# Reshaping a nanobody's interface with a Bacillaceae PRD domain

We started with a 116-residue nanobody that sat against a largely helical surface of its target, a PRD domain-containing protein from Bacillaceae.

Target sequence: MTTIKERLDILKAGDVISSEASTIAEQAVQRLSSQTQKPLPQNKVEMFVTHLASALTRISRRNSIDAPPGELISEIEKSDLLQVAKREISWIQSNWAEEIPQSEIAFLKIHYVSIFQEIKKEEI

Starting nanobody: QLQLVESGGGLVQAGGSMRLSCAASGTISRYELGWHRQAPGKQRELVAKILLGKPSYDDSVKGRFTISRDNTKNTVYLQMNSLKVEDTAVYYCAAADFSRGSFEYWGQGTQVTVSS

Predicted complex (target, then binder):
């Protein structure tokens, strides 16, 4: 299976993502790795890193997407993992020049909550 | 809305070969493409995927199966060699839009049956 760095390099070479987005996405994964001693859930991290890098590239190219379904947003907003997700998203925003739209923030919350849920489940 | 239609499945003897095709209704160049399979009574599992031009495989098929894509024909293929009875399953073509990062588009599936 392809590593996260290899995946980002492939997407960058294909001009799917910018070099700047690739750098931030890789750093975001490194931050996740630092929060647990166990391997990260590979499939969830692949989905997250691809979406994050694509989202940041869309923002810099002035493109946007529709928000996730309202029911999913409501579920995520009730999660006890929302605050750790918000912390990571704040870090991304602090390291990105353009404002991240609420539609993209909603997707990032979904990804982060899903990853943190899997990490917490494995620690039990 | 991308539509995917599989073809090429059927009955084959163990040790044989088969090639599956998946025709897409639109341009596939911005998608990661994959083949999944579901055997009776089992969960659907990833078999192979291809990110732009880079394939990756589940260990159970590595060296026997080859995924490829032809962007000019909007088609993805799965070449299956040295088939085993345990490869018997419904095979699904799938696509993940880079903008969303998850497999969202699925074909209806094609049956592959490997007889001993």
């Amino acid at each position: 299976m392809t590593t996260i760095k290899e995946r980002l390099d492939i997407l960058k070479a294909g001009d799917v993502i910018s070099s700047e987005a690739s750098t931030i996405a890789e750093q975001a994964v490194q931050r996740l790795s630092s929060q647990t001693q166990k391997p990260l859930p590979q499939n969830k991290v692949e989905m997250f890193v691809t979406h994050l890098a694509s989202a940041l590239t869309r923002i810099s190219r002035r493109n946007s997407i529709d928000a996730p379904p309202g029911e999913l947003i409501s579920e995520i907003e009730k999660s006890d993992l929302l605050q750790v997700a918000k912390r990571e998203i704040s870090w991304i925003q602090s390291n990105w020049a353009e404002e991240i739209p609420q539609s993209e923030i909603a997707f990032l919350k979904i990804h982060y909550v899903s990853i943190f849920q899997e990490i917490k489940k494995e620690e039990i | 809305q991308l539509q995917l239609v599989e073809s090429g499945g059927g009955l084959v003897q163990a040790g044989g070969s088969m090639r599956l095709s998946c025709a897409a209704s639109g341009t596939i160049s911005r998608y990661e493409l994959g083949w999944h399979r579901q055997a009776p009574g089992k969960q659907r599992e990833l078999v192979a995927k291809i990110l732009l031009g880079k394939p990756s495989y589940d260990d159970s098929v590595k060296g026997r199966f080859t995924i490829s894509r032809d962007n000019t024909k909007n088609t993805v293929y799965l070449q299956m060699n040295s088939l085993k009875v345990e490869d018997t399953a419904v095979y699904y073509c799938a696509a993940a839009d880079f903008s969303r990062g998850s497999f969202e588009y699925w074909g209806q599936g094609t049956q592959v049956t490997v007889s001993s």

Nothing here was measured: the structures and effects on binding are computed estimates, presumably sensible ones. Numbering runs sequentially along each chain, without an antibody scheme.

In the binder's CDR2, Leu51, Leu52 and Lys54 covered a patch formed by target Arg7, Ile10, Leu11 and Val16. Binder Glu32 and Lys49 made salt bridges with target Arg7 and Glu46, respectively. CDR3 added Phe98 to the patch and hydrogen-bonded through its backbone to target His51, Ser54 and Arg58. Each design was built on, and compared with, the best so far, which we call the baseline.

## 1. Ser99Asp

Ser99Asp, in CDR3, was predicted to be beneficial. Serine had offered a backbone hydrogen bond to target Arg58. Aspartate lay against that arginine, formed a salt bridge with it, and hydrogen-bonded to target Ser54 and His51. The charge pairing probably outweighed the loss of binder Phe98's bond to Ser54. This design became the baseline.

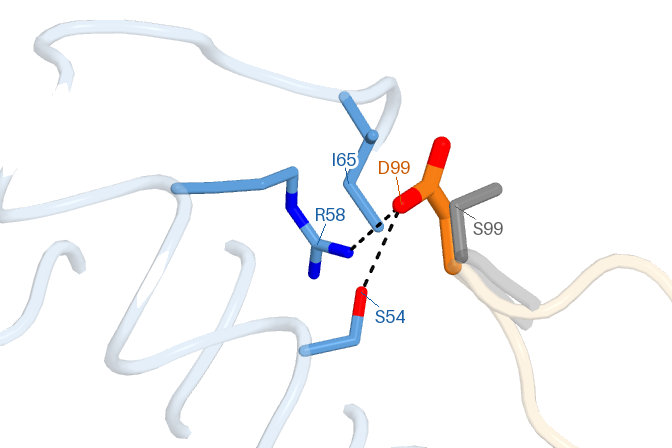
Ser99Asp, with the old side chain gray, the new one orange, and target Ser54, Arg58 and Ile65 blue. These views use one predicted model apiece and draw its polar contacts as dashes; the description keeps to bonds found in a majority of the models.

## 2. Ser56Asp

With Ser56Asp, in CDR2, predicted affinity increased. Where serine had only grazed target Thr2, aspartate rested against Met1 and Thr2 and hydrogen-bonded to the threonine's backbone and side chain. A carboxylate is a good acceptor for both, which plausibly made up for binder Leu52 slipping off target Val16. Asp56 was carried forward.

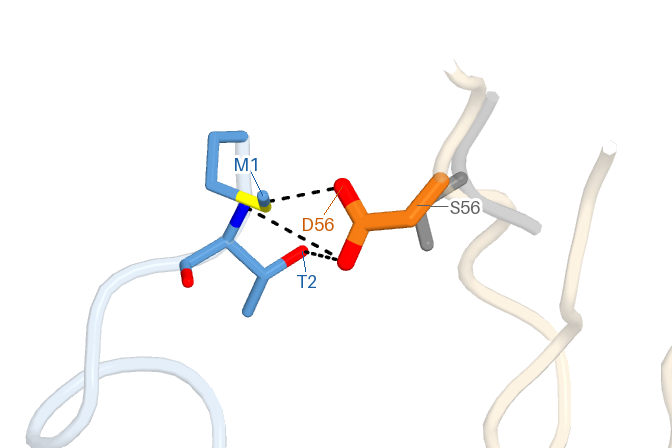
Ser56Asp beside target Met1 and Thr2.

## 3. Glu32Tyr + Asp99Leu

Glu32Tyr + Asp99Leu, in CDR1 and CDR3, came out far behind in the prediction. The old acids had paired with target Arg7 and Arg58, and neither replacement carried a charge. Losing those salt bridges was a likely cause, but the variant could not be placed reliably, so its contacts were unknown.

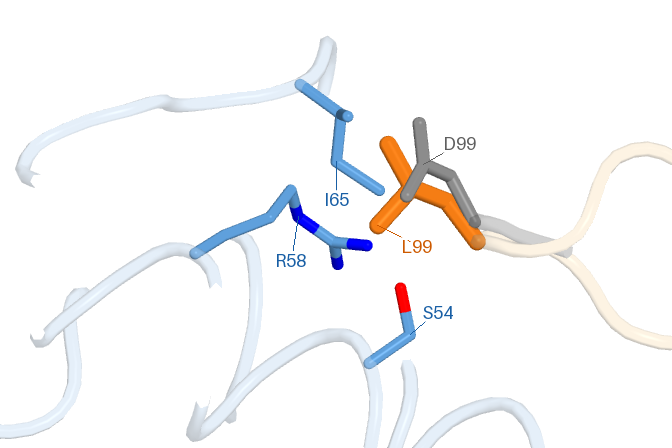
Asp99Leu laid onto the earlier design's pose, with target Ser54, Arg58 and Ile65.

## 4. Pro55Leu + Asp56Ile

The predicted effect of Pro55Leu + Asp56Ile was strongly negative. Again, no trustworthy pose emerged. Isoleucine could not reproduce aspartate's hydrogen bonds to target Thr2, and proline, though scarcely in contact, may have shaped CDR2. We could not separate these possibilities.

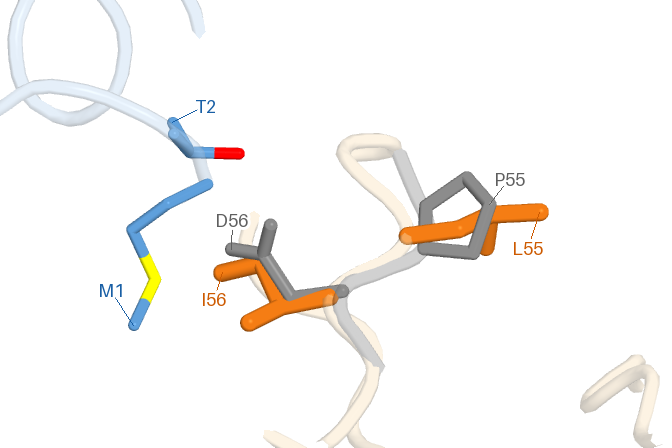
Pro55Leu + Asp56Ile laid onto the earlier design's pose, with target Met1 and Thr2.

## 5. Arg30Gly

Arg30Gly, in CDR1, weakened the modelled interaction. Arginine had merely brushed target Val16, glycine made no lasting contact, and binder Leu52 regained its place against Val16. These contacts did not explain the result; perhaps glycine made the loop too flexible.

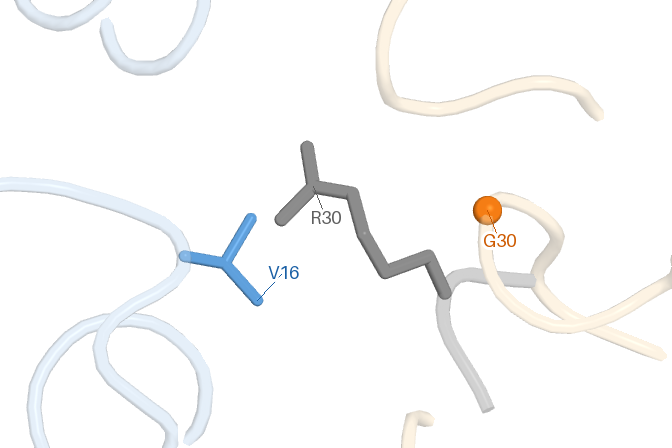
Arg30Gly near target Val16.

## 6. Asp56Ser + Asp99Leu

Predicted affinity fell sharply with Asp56Ser + Asp99Leu. Serine hardly reached target Thr2, and the hydrogen bonds there disappeared. Leucine still leaned on target Arg58, but without a salt bridge. Either loss could have contributed.

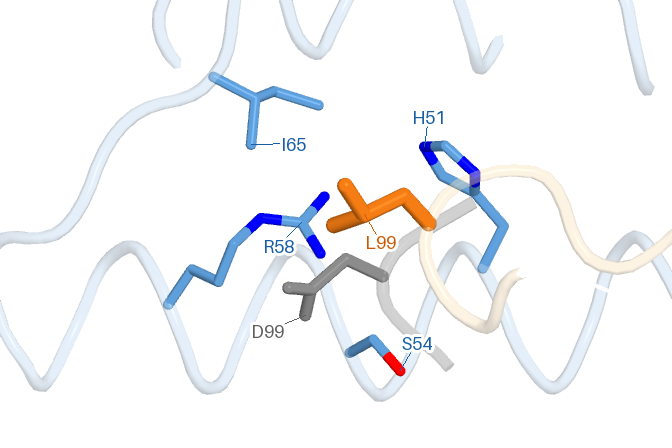
Asp99Leu with target His51, Ser54, Arg58 and Ile65.

## 7. Arg100Gln

In CDR3, Arg100Gln was predicted to be deleterious. The backbone hydrogen bond to target His51 survived, and binder Leu52 returned to target Val16. The side chain apparently mattered, but the contacts did not reveal why.

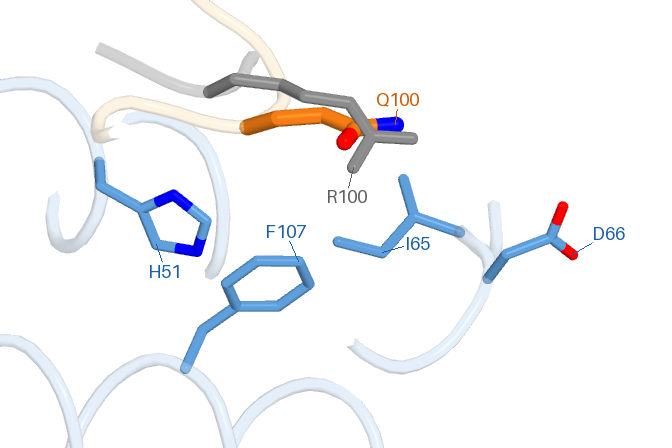
Arg100Gln with target His51, Ile65, Asp66 and Phe107.

## 8. Leu51Val

Leu51Val, in CDR2, made the modelled interaction much weaker. Leucine had touched target Arg7, Ile10 and Leu11, whereas valine reached only Ile10 and Leu11. Both side chains are hydrophobic, but valine is shorter and branches nearer the backbone, so reach and shape seemed to matter here.

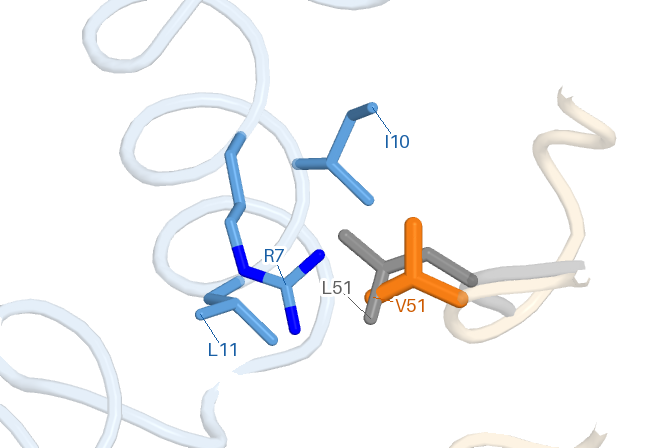
Leu51Val against target Arg7, Ile10 and Leu11.

## 9. Leu51Arg + Arg100Tyr

Leu51Arg + Arg100Tyr had a large negative predicted effect. The nanobody adopted a different pose, in which neither new residue held a consistent contact. Position 51 left its patch, and position 100 lost its bond to target His51. A charge would plausibly sit poorly against target Ile10 and Leu11, beside the positive Arg7, although this design isolated neither replacement.

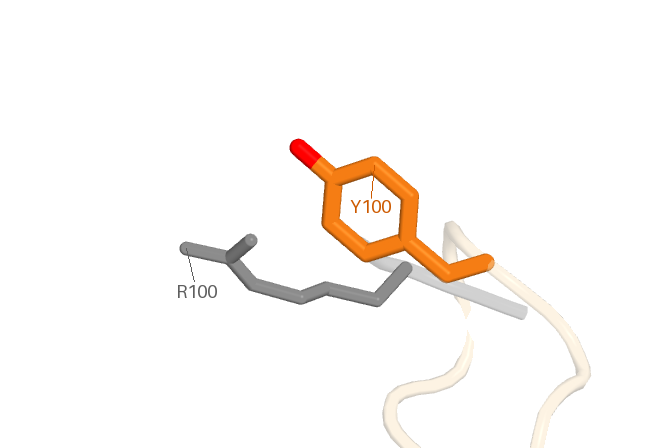
Arg100Tyr, with the old binder laid onto the new pose and no target residue near enough to draw.

## 10. Asp99Leu

On its own, Asp99Leu came out far behind the baseline in the prediction. Leucine touched target Ile65 and made a backbone bond to His51, but gave up aspartate's interactions with target Ser54 and Arg58. Hydrophobic contact was apparently a poor exchange, and this replacement may account for much of the loss in designs 3 and 6.

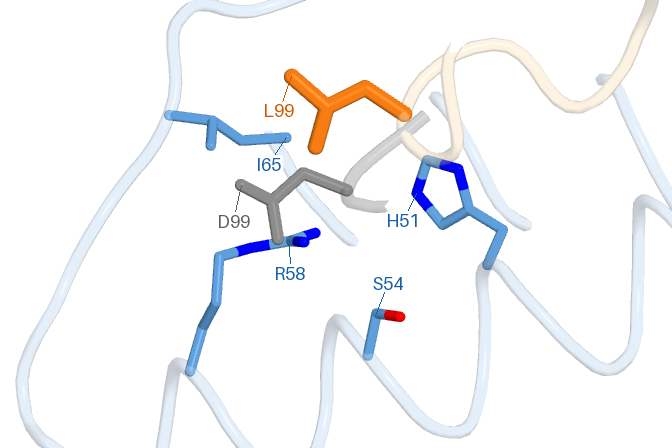
Asp99Leu among target His51, Ser54, Arg58 and Ile65.

## 11. Gly101Phe

Gly101Phe, in CDR3, decreased predicted affinity. Glycine had lain at the edge of contact with target Met47 and Thr50, while phenylalanine reached target Ile110 and His111. The added packing did not explain the decline; the loop may have needed glycine's small size or backbone freedom.

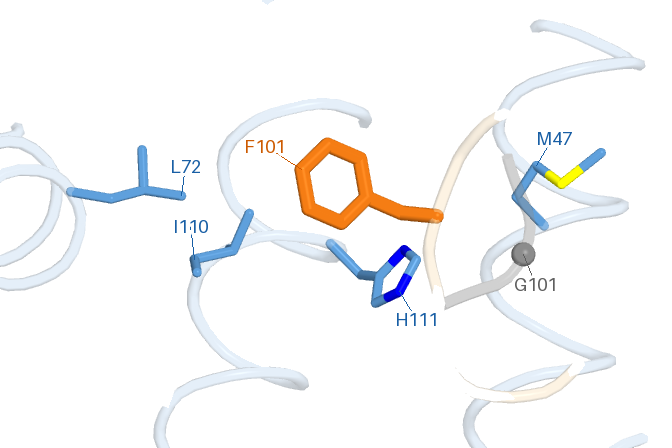
Gly101Phe, with the old binder laid onto the new pose, beside target Met47, Leu72, Ile110 and His111.

## 12. Asp99Ser

The reversion Asp99Ser had a negative predicted effect. Serine made a backbone bond to target His51 but lost the contacts with Arg58 and Ser54. Meanwhile, binder Phe98 recovered its bond to target Ser54, and binder Arg100 lost its own to His51. Serine cost less than leucine had, suggesting that this polar site preferred an acid but tolerated a small hydroxyl better than a hydrocarbon.

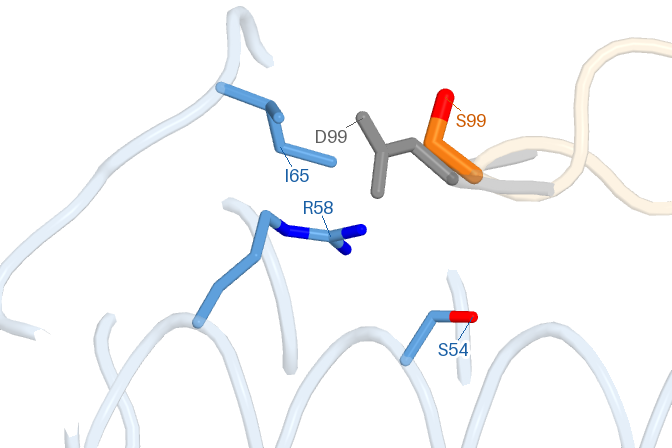
Asp99Ser with target Ser54, Arg58 and Ile65.

## 13. Pro55Asn + Asp99Leu

Pro55Asn + Asp99Leu was predicted to be highly deleterious. Asparagine lost proline's faint contact with target Thr2. Leucine touched target Arg58 and bonded through its backbone to His51, but lacked the salt bridge. Because Asp99Leu alone had been so costly, we learned little about position 55.

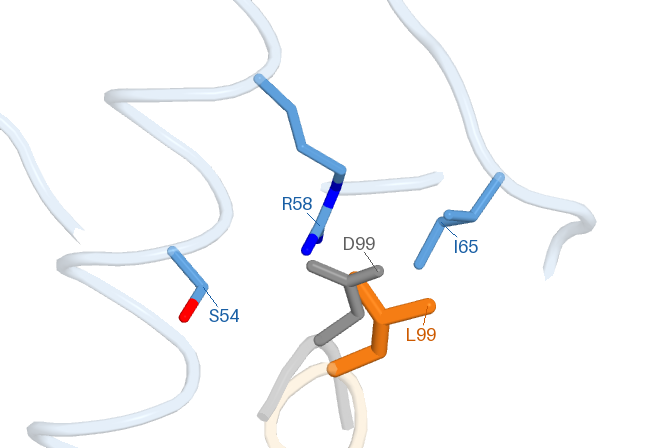
Asp99Leu beside target Ser54, Arg58 and Ile65.

## 14. Phe98Leu + Arg100Tyr

With Phe98Leu + Arg100Tyr, the modelled interaction got stronger. Leucine preserved phenylalanine's packing against target Leu11 and Val16 and gained a backbone bond to Ser54, while binder Asp99 lost its bond to that serine. Tyrosine kept the backbone bond to target His51 and also settled against Ile65 and Phe107, a nonpolar surface suited to a ring.

Both replacements entered the baseline, and the credit belonged to the pair. Since tyrosine was accommodated here, Leu51Arg became the likelier cause of the loss in design 9.

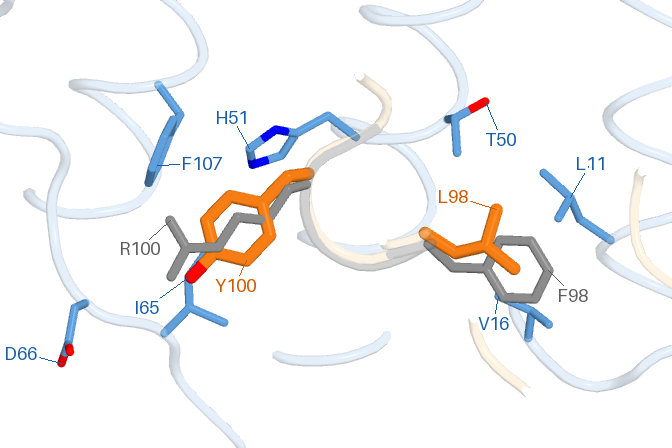
Phe98Leu + Arg100Tyr with target Leu11, Val16, Thr50, His51, Ile65, Asp66 and Phe107.

## 15. Tyr100Thr

Tyr100Thr came out behind the new baseline in the prediction. Threonine kept the backbone bond to target His51 and nestled against it, but no longer reached Ile65 or Phe107. Binder Ser102 also lost contact with target Met47. This supported the idea that the ring's packing was useful.

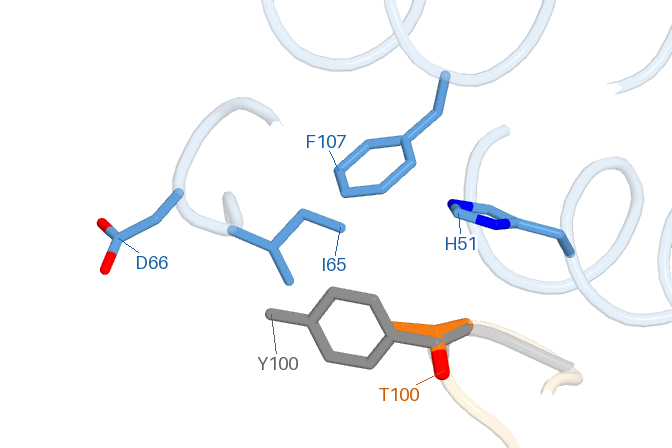
Tyr100Thr with target His51, Ile65, Asp66 and Phe107.

## 16. Lys54Leu

Lys54Leu, in CDR2, was predicted to be roughly neutral. Lysine had rested on target Ile10, and leucine extended that contact to Thr2 and Glu6. Those polar neighbours may have offered a hydrophobic side chain little reward. The baseline kept its lysine.

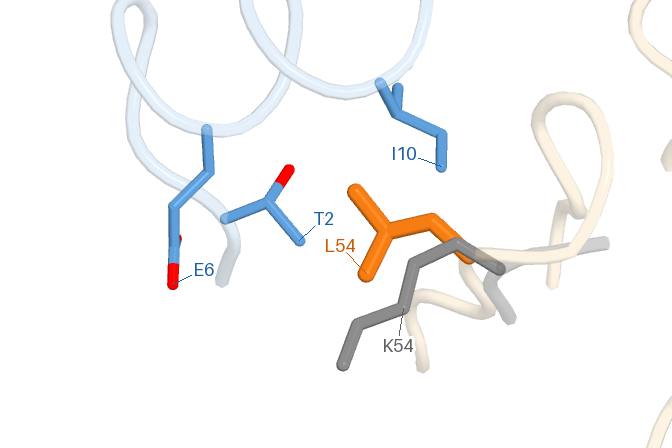
Lys54Leu with target Thr2, Glu6 and Ile10.

## What this target wants from a binder

The best overall was design 14, carrying Ser56Asp + Phe98Leu + Asp99 in place of the original serine + Arg100Tyr. It came out far ahead of the starting nanobody in the prediction, with a confidently modelled interface.

Final nanobody: QLQLVESGGGLVQAGGSMRLSCAASGTISRYELGWHRQAPGKQRELVAKILLGKPDYDDSVKGRFTISRDNTKNTVYLQMNSLKVEDTAVYYCAAADLDYGSFEYWGQGTQVTVSS

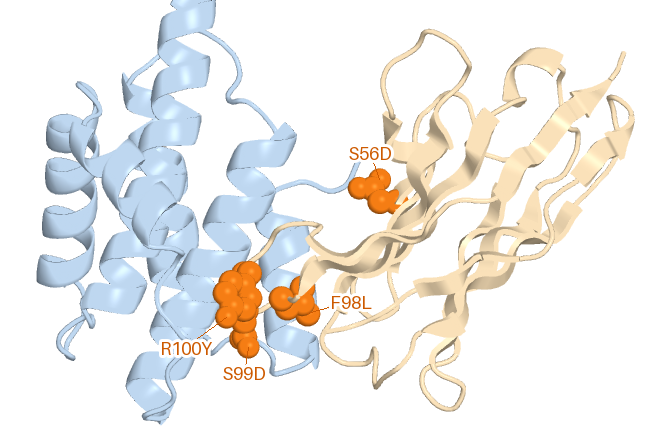
The whole final complex, with the target pale blue, the binder pale orange, and side chains that differ from the start as orange spheres.

The predictions favored acids at polar sites: aspartate at binder position 99 to pair with target Arg58, and aspartate at 56 to accept hydrogen bonds from target Thr2. The salt bridges from binder Glu32 and Lys49 to target Arg7 and Glu46 persisted, though neither was tested alone.

On nonpolar surfaces, they favored side chains with enough reach. Leucine at binder position 51 spanned target Arg7, Ile10 and Leu11, with binder Leu52 and Leu98 extending the cover to target Val16. At binder position 100, tyrosine reached target Ile65 and Phe107, while the CDR3 backbone bonded to target His51, Ser54 and Arg58. Binder position 54 accepted either lysine or leucine.

The predictions argued against removing the acid at binder position 99, shortening Leu51 or Tyr100, putting a bulky ring in place of Gly101, and trading Arg30 for glycine. A positive charge at 51 was probably unfavorable too. Extra contact alone did not reliably raise predicted affinity; the gains came with side chains whose chemistry matched the surface they faced.